# A Minibinder for S-Adenosylmethionine Decarboxylase Proenzyme

The target was S-adenosylmethionine decarboxylase proenzyme from Flammeovirga.

Target sequence: MSFYKGEEIFLGKQLLGELYSCNHVALNNPEDVKVLMEEAAVKANATIVQSVFHHFSPHGVSGVVVIQESHFAIHTWPEHNFVSVDFYTCGSTAFPEKAMDYLVEVLQPASYDLKEVNRGDLHKIEEIADHTANKSLK

Starting binder sequence: SAEEVEKIIEKVSRIQIKLHKIDLKVLLKIKKKPSEEDKKIYEALDEAIEILVKINKKLFKEYKKLLNQ

Every structure and every effect on binding described here was computed, not measured.

## The middle of the first helix

The first mutant combined S13I, H20M and L24I. In the starting binder, S13 lay against target V25 and L24 against target E38, while H20 touched target L36 and V106 and hydrogen-bonded to E39 and Y102. With these substitutions in place, the binder was predicted to underperform the starting design, which remained the running best. All three new side chains still met the target, but M20 made no hydrogen bonds, and the bond from binder Y42 to target K43 disappeared. These losses may have outweighed gains elsewhere, including a bond from binder E6 to target H24.

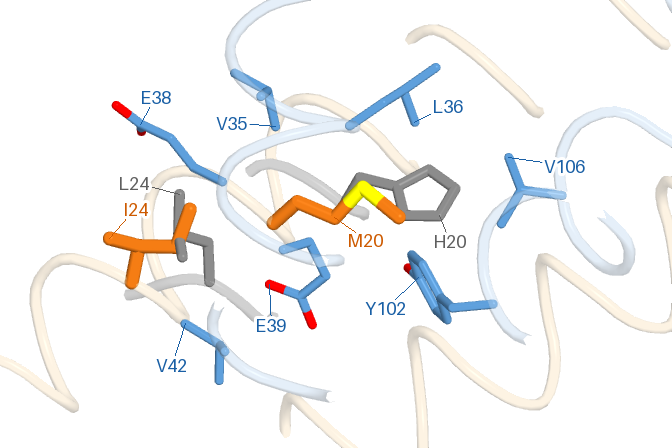
H20M and L24I are shown near target L36, E38, E39 and Y102, with old side chains gray, new ones orange and target residues blue. These views use one predicted model apiece and draw its polar contacts as dashes; the text follows the consensus of the predictions, so the two can differ.

The next mutant paired H20M with I17R, replacing an isoleucine that rested on target V25, A26 and D32. In predicted binding, this was a large step backward from the running best. The binder could not be placed reliably. Arginine may have suited that partly nonpolar patch poorly, although the missing histidine could also have been responsible.

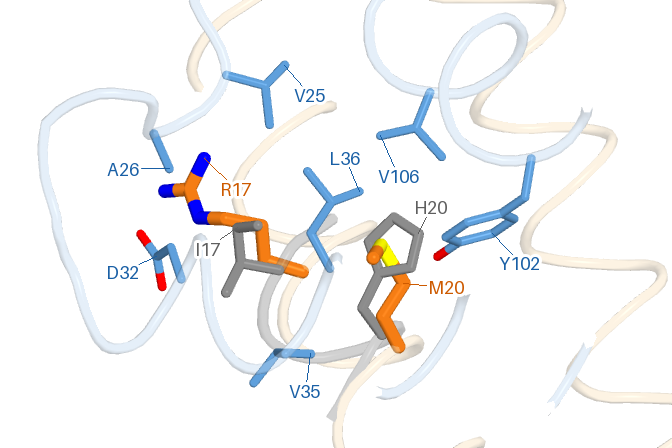
H20M and I17R are shown near target V25, A26, D32, L36 and Y102.

L24V shortened the side chain touching target E38, and F60L changed a second-helix residue with no consistent target contact. Compared with the running best, the pair was predicted to reduce affinity sharply. No dependable complex emerged. Valine's shorter reach and weaker preference for helices offered a possible explanation, but neither substitution was tested alone.

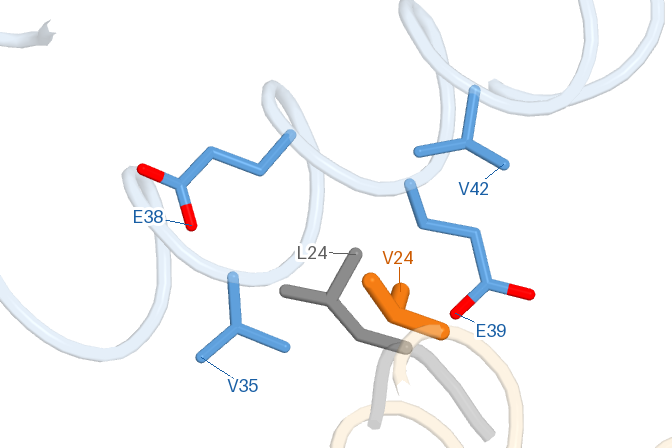
L24V is shown beside target V35, E38, E39 and V42.

I17T, L24P and K57N altered the isoleucine on target V25, A26 and D32, the leucine on target E38, and a lysine that grazed target Q108. With them, the binder likely ranked far below the running best. Its position on the target was uncertain. Proline interrupts a helix's backbone hydrogen bonding, making L24P a plausible contributor.

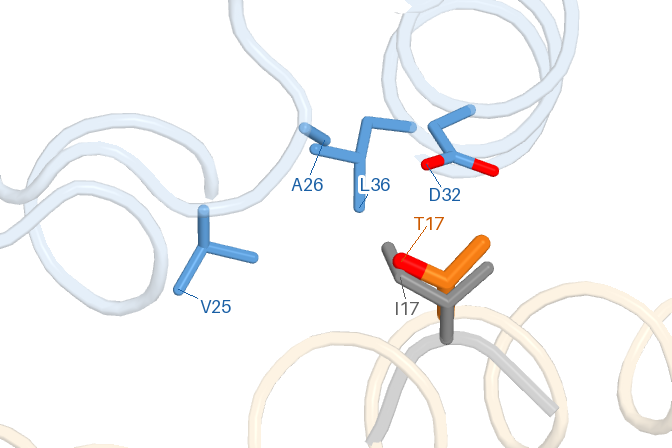
I17T is shown near target V25, A26, D32 and L36, with the mutant superimposed on the earlier pose.

I17M alone exchanged the branched side chain on target V25, A26 and D32 for a longer, flexible one. Its predicted effect on binding was favorable, and this mutant became the running best. M17 kept target A26 and D32, gave up V25, and reached H24 and L36. Methionine probably followed this surface more closely while keeping the contact nonpolar.

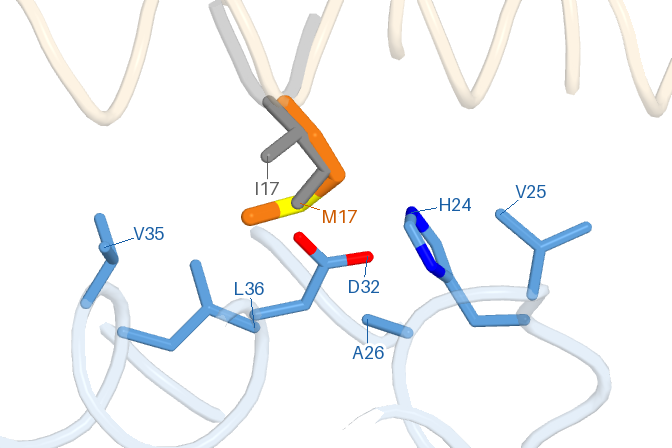
I17M is shown among target H24, V25, A26, D32, V35 and L36.

## Contacts along both helices

With M17 carried forward, L24K and V53L replaced a leucine now lying across target V35, E38 and E39 and a valine against target Q108. With both in place, the binder was predicted to fall far short of the running best. No clear binding arrangement was found. Lysine might seem a natural partner for the glutamates, but leucine may have served better by covering their carbon stems and the neighboring valine.

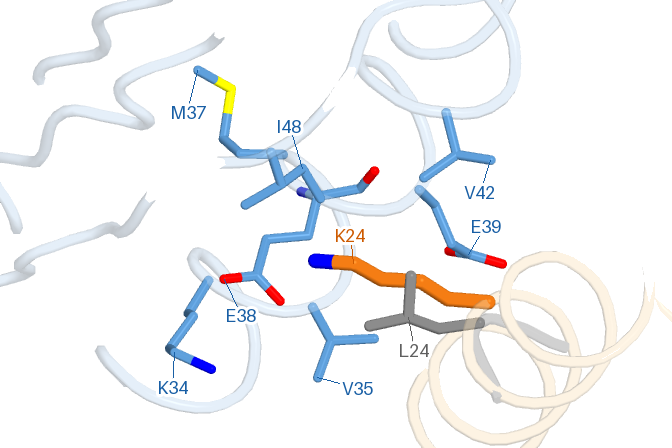
L24K is shown near target V35, E38, E39 and V42, with the mutant overlaid on the earlier pose.

L28A, Y42F and F60M came together. Binder L28 had brushed target V42, Y42 had hydrogen-bonded to target K43, and F60 now rested on target N23. In modelled binding, the combination was a major setback. M60 kept its contact, but A28 and F42 had no stable partners, and binder M17 lost target H24 and A26. Removing the tyrosine hydroxyl and trimming the leucine may have loosened the wider interface.

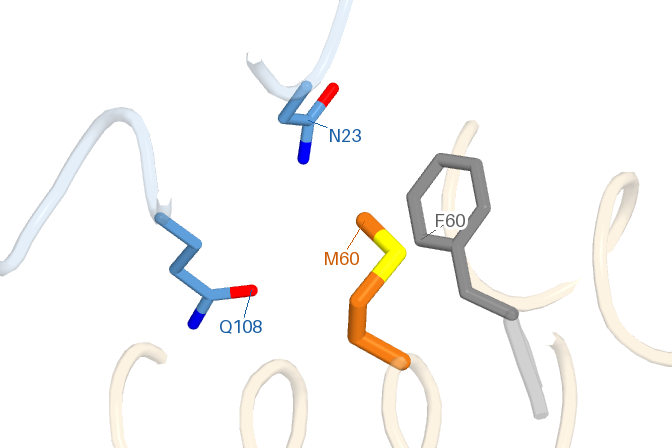
F60M is shown beside target N23 and Q108.

L28K alone changed the leucine that lightly touched target V42. Compared with the running best, it was predicted to weaken affinity greatly. K28 found no steady partner, binder M17 lost target H24 and A26, and binder H20 lost target L36. A positive charge near target K43 might have shifted the helix, though so slight an original contact did not explain the size of the loss.

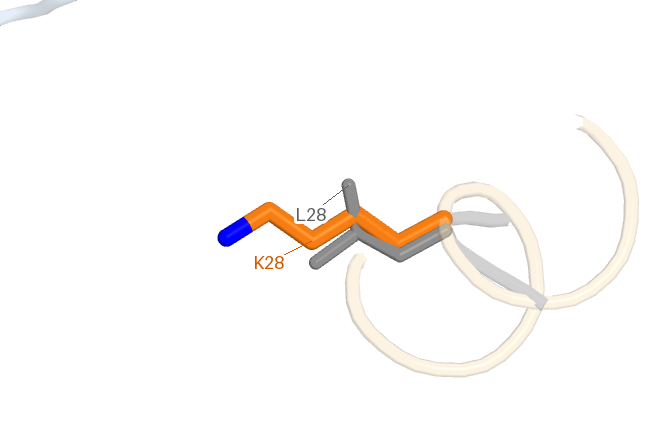
L28K is shown with the old binder superimposed on the new pose and no target residue near enough to draw.

M17K replaced the methionine against target H24, A26, D32 and L36, while K57T changed the lysine at the fringe of target Q108. The resulting binder likely ranked far below the running best. It could not be positioned with confidence. As with arginine earlier, any attraction to target D32 may have failed to repay the cost of burying a charge.

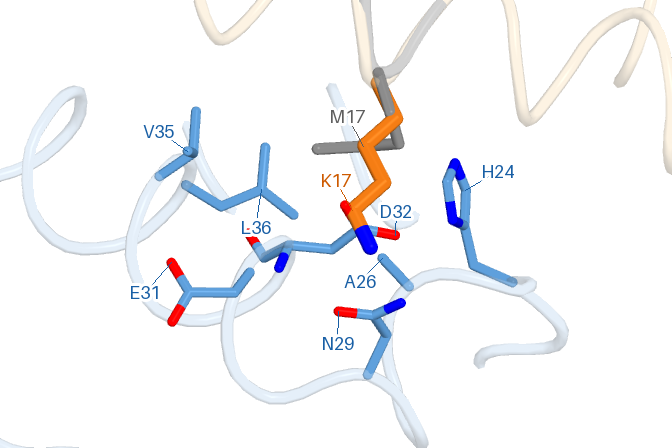
M17K is shown near target H24, A26, D32 and L36, with the mutant placed on the earlier pose.

E10Q and S13K changed two residues touching target V25, and D46R reversed the charge of a residue salt-bridged to target K43. The computed effect on binding was strongly unfavorable. There was no trustworthy structure to inspect. Lysine beside a nonpolar valine and arginine facing another positive charge were both possible liabilities.

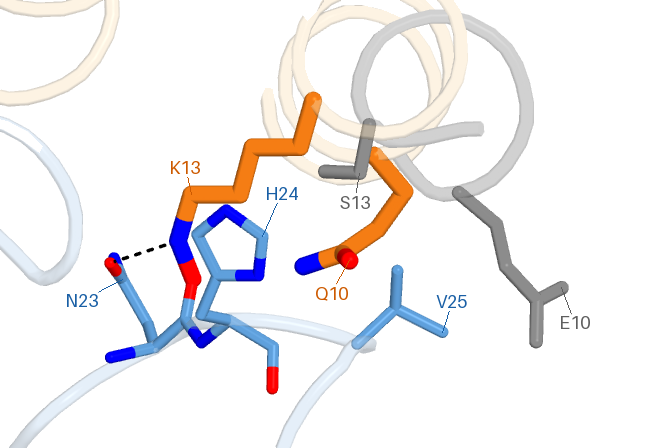
S13K and E10Q are shown near target N23, H24 and V25.

## Hydrogen bonds at the center and rim

H20F put a different ring in place of the histidine that touched target L36 and V106 and hydrogen-bonded to E39 and Y102. With H20F in place, the binder was predicted to trail the running best by a wide margin. Its placement became uncertain. Phenylalanine is larger and lacks histidine's ring nitrogens, suggesting that this site favored hydrogen bonding as well as packing, consistent with both H20M mutants.

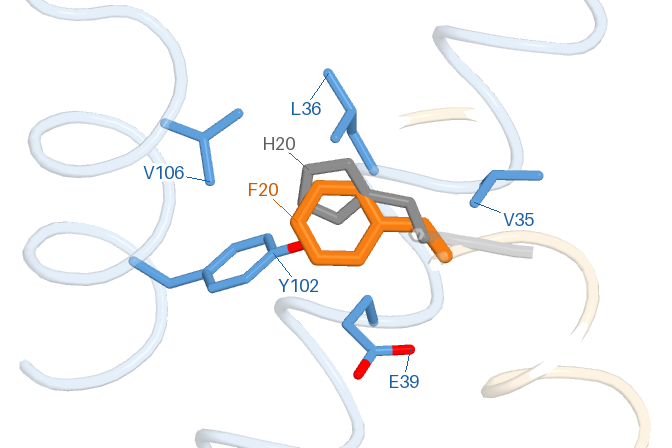
H20F is shown among target V35, L36, E39, Y102 and V106.

K31Q and F60W altered opposite ends of the interface. Binder K31 had hydrogen-bonded to target N45 and the A46 backbone and touched T47, while binder F60 lay against target N23. In predicted binding, the pair was an improvement, and both joined M17 in the running best. Q31 retained only the bond to A46, and W60 added a hydrogen bond to the N23 backbone while still packing there. Tryptophan's ring NH offered a plausible source of the gain, although Q31 may have contributed.

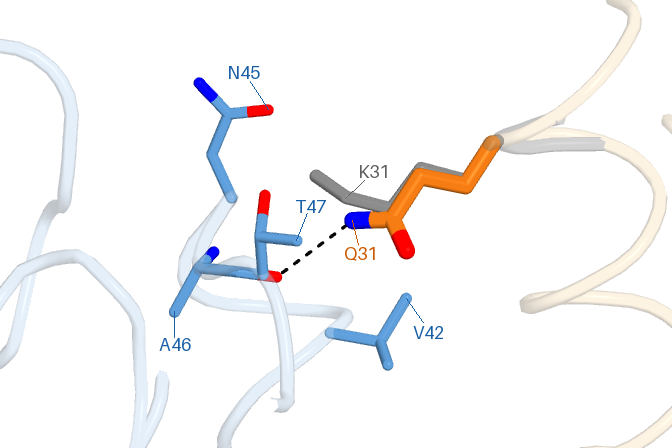
K31Q is shown beside target V42, N45, A46 and T47.

## The surface around target V35

Q16M replaced a glutamine hydrogen-bonded to target H24, and L24Q replaced the leucine spanning target V35, E38 and E39. Compared with the running best, they were predicted to lower affinity severely. No reliable contacts could be assigned. The mutant may have suffered from both losing a polar partner for H24 and making the leucine's contact polar.

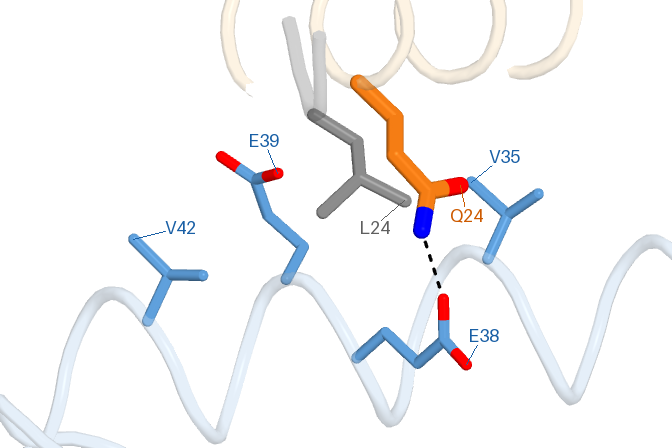
L24Q is shown near target V35, E38, E39 and V42.

M17K returned alongside K21I and V53M. Binder M17 now touched target A26, D32, V35 and L36, with K21 also on target V35 and V53 on target Q108. This mutant likely ranked far beneath the running best as a binder. Its bound arrangement was unresolved. Charge at position 17 was again a reasonable suspect, though the accompanying substitutions prevented a firm assignment.

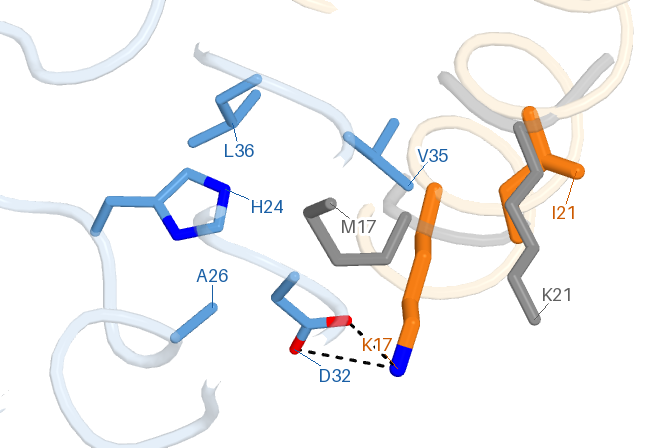
M17K and K21I are shown near target H24, A26, D32, V35 and L36.

M17Q changed the same methionine, together with I9T and L28R at residues that skimmed target V25 and V42, respectively. The predicted effect on binding was highly unfavorable. No convincing complex was obtained. Glutamine resembles methionine in length, so its polarity may have mattered, while R28 repeated the positive charge of L28K.

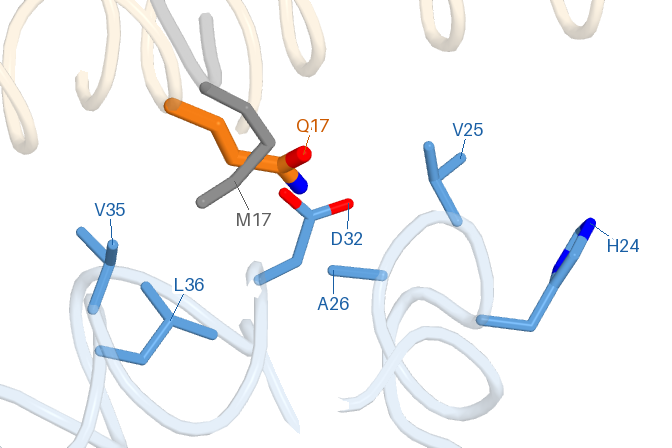
M17Q is shown among target H24, V25, A26, D32, V35 and L36.

## Along the length of the first helix

E6M, Q16E and D23V were introduced together. Binder E6 had no regular partner, Q16 hydrogen-bonded to target H24, and D23 lay against the similarly charged target E39. With these in place, the binder was predicted to outbind the running best, and it took over that role. V23 still touched E39, E16 both bonded to and rested against H24, and M6 just reached target V25. Binder N56 gained a hydrogen bond to the target N23 backbone, whereas D46 lost its salt bridge to target K43 and lay near target E105. Relief of repulsion at E39 and closer contact with H24 probably helped, but their shares could not be separated.

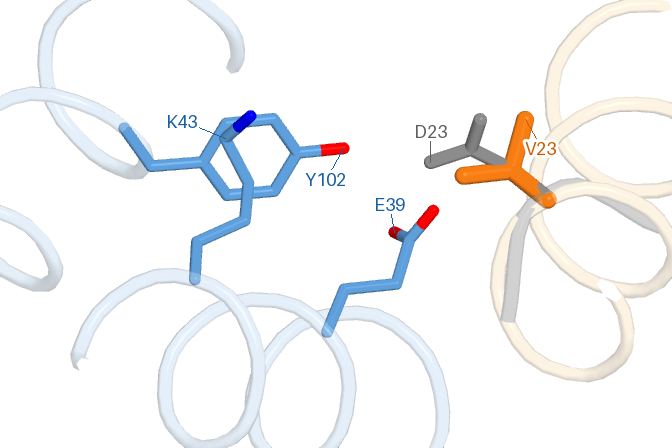
D23V is shown beside target E39, K43 and Y102.

L28Q replaced the leucine that by now sat against target V42. In predicted binding, it was neither a clear gain nor a clear loss, and the running best kept L28. Q28 made only glancing contact with target V42 and I48. This position apparently tolerated a neutral polar side chain, supporting the idea that charge had been the difficulty with lysine.

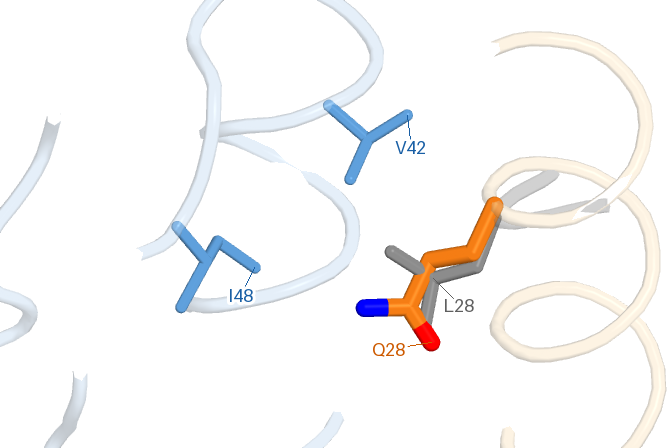
L28Q is shown near target V42 and I48.

E10K, S13V and M17E came together. Binder E10 had grazed target V25, S13 had brushed target H24, V25 and A26, and M17 had covered target A26, D32, V35 and L36. Compared with the running best, the set was predicted to reduce affinity steeply. K10 had no lasting contact, V13 met V25, and E17 retained only the negatively charged D32. Repulsion and lost nonpolar packing at position 17 were the likeliest causes.

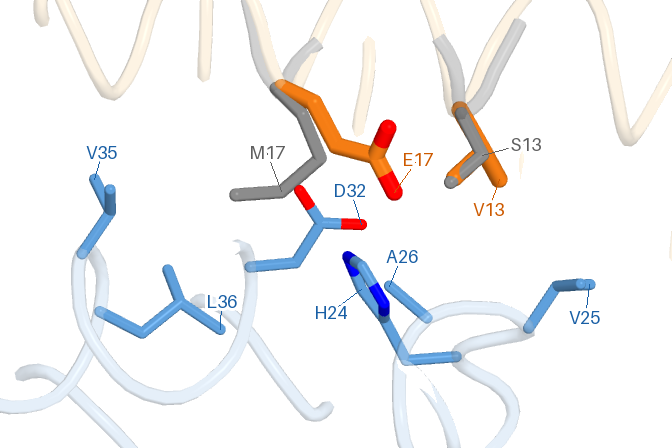
M17E and S13V are shown near target H24, V25, A26, D32, V35 and L36.

## The assembled interface

The best design overall carried E6M, Q16E, I17M, D23V, K31Q and F60W. It was predicted to bind far better than the starting design, with a confidently modelled interface.

Final binder sequence: SAEEVMKIIEKVSRIEMKLHKIVLKVLLKIQKKPSEEDKKIYEALDEAIEILVKINKKLWKEYKKLLNQ

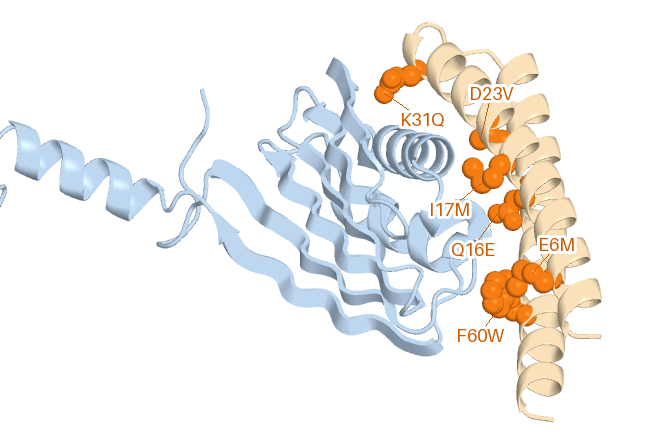
The final complex is shown with the target pale blue, the binder pale orange and the side chains that differ from the start as orange spheres.

The predictions favored an interface centered on binder positions 17, 20 and 24. Position 17 suited a flexible, nonpolar methionine against target A26, D32, V35 and L36. Position 20 suited histidine, hydrogen-bonded to target E39 and Y102, and position 24 suited leucine across target V35, E38 and E39. Single substitutions supported the first two preferences, while the third rested on combined mutants.

Around this center, the favored binder placed an uncharged V23 beside target E39 and leucines 27 and 28 against target V42. Its hydrogen bonds ran from E16 to target H24, from Q31 to the target A46 backbone, from Y42 to target K43, and from N56, W60 and K64 to target N23. The substitutions at these sites were favored only as groups.

The predictions argued against phenylalanine at binder position 20 and lysine at 28. Less directly, they disfavored charged or polar residues at 17, methionine at 20 and replacement of L24. Although this target surface carried several acidic residues, every mutant that added lysine or arginine was predicted to bind far worse, and the favored chemistry was nonpolar packing supported by well-placed hydrogen bonds.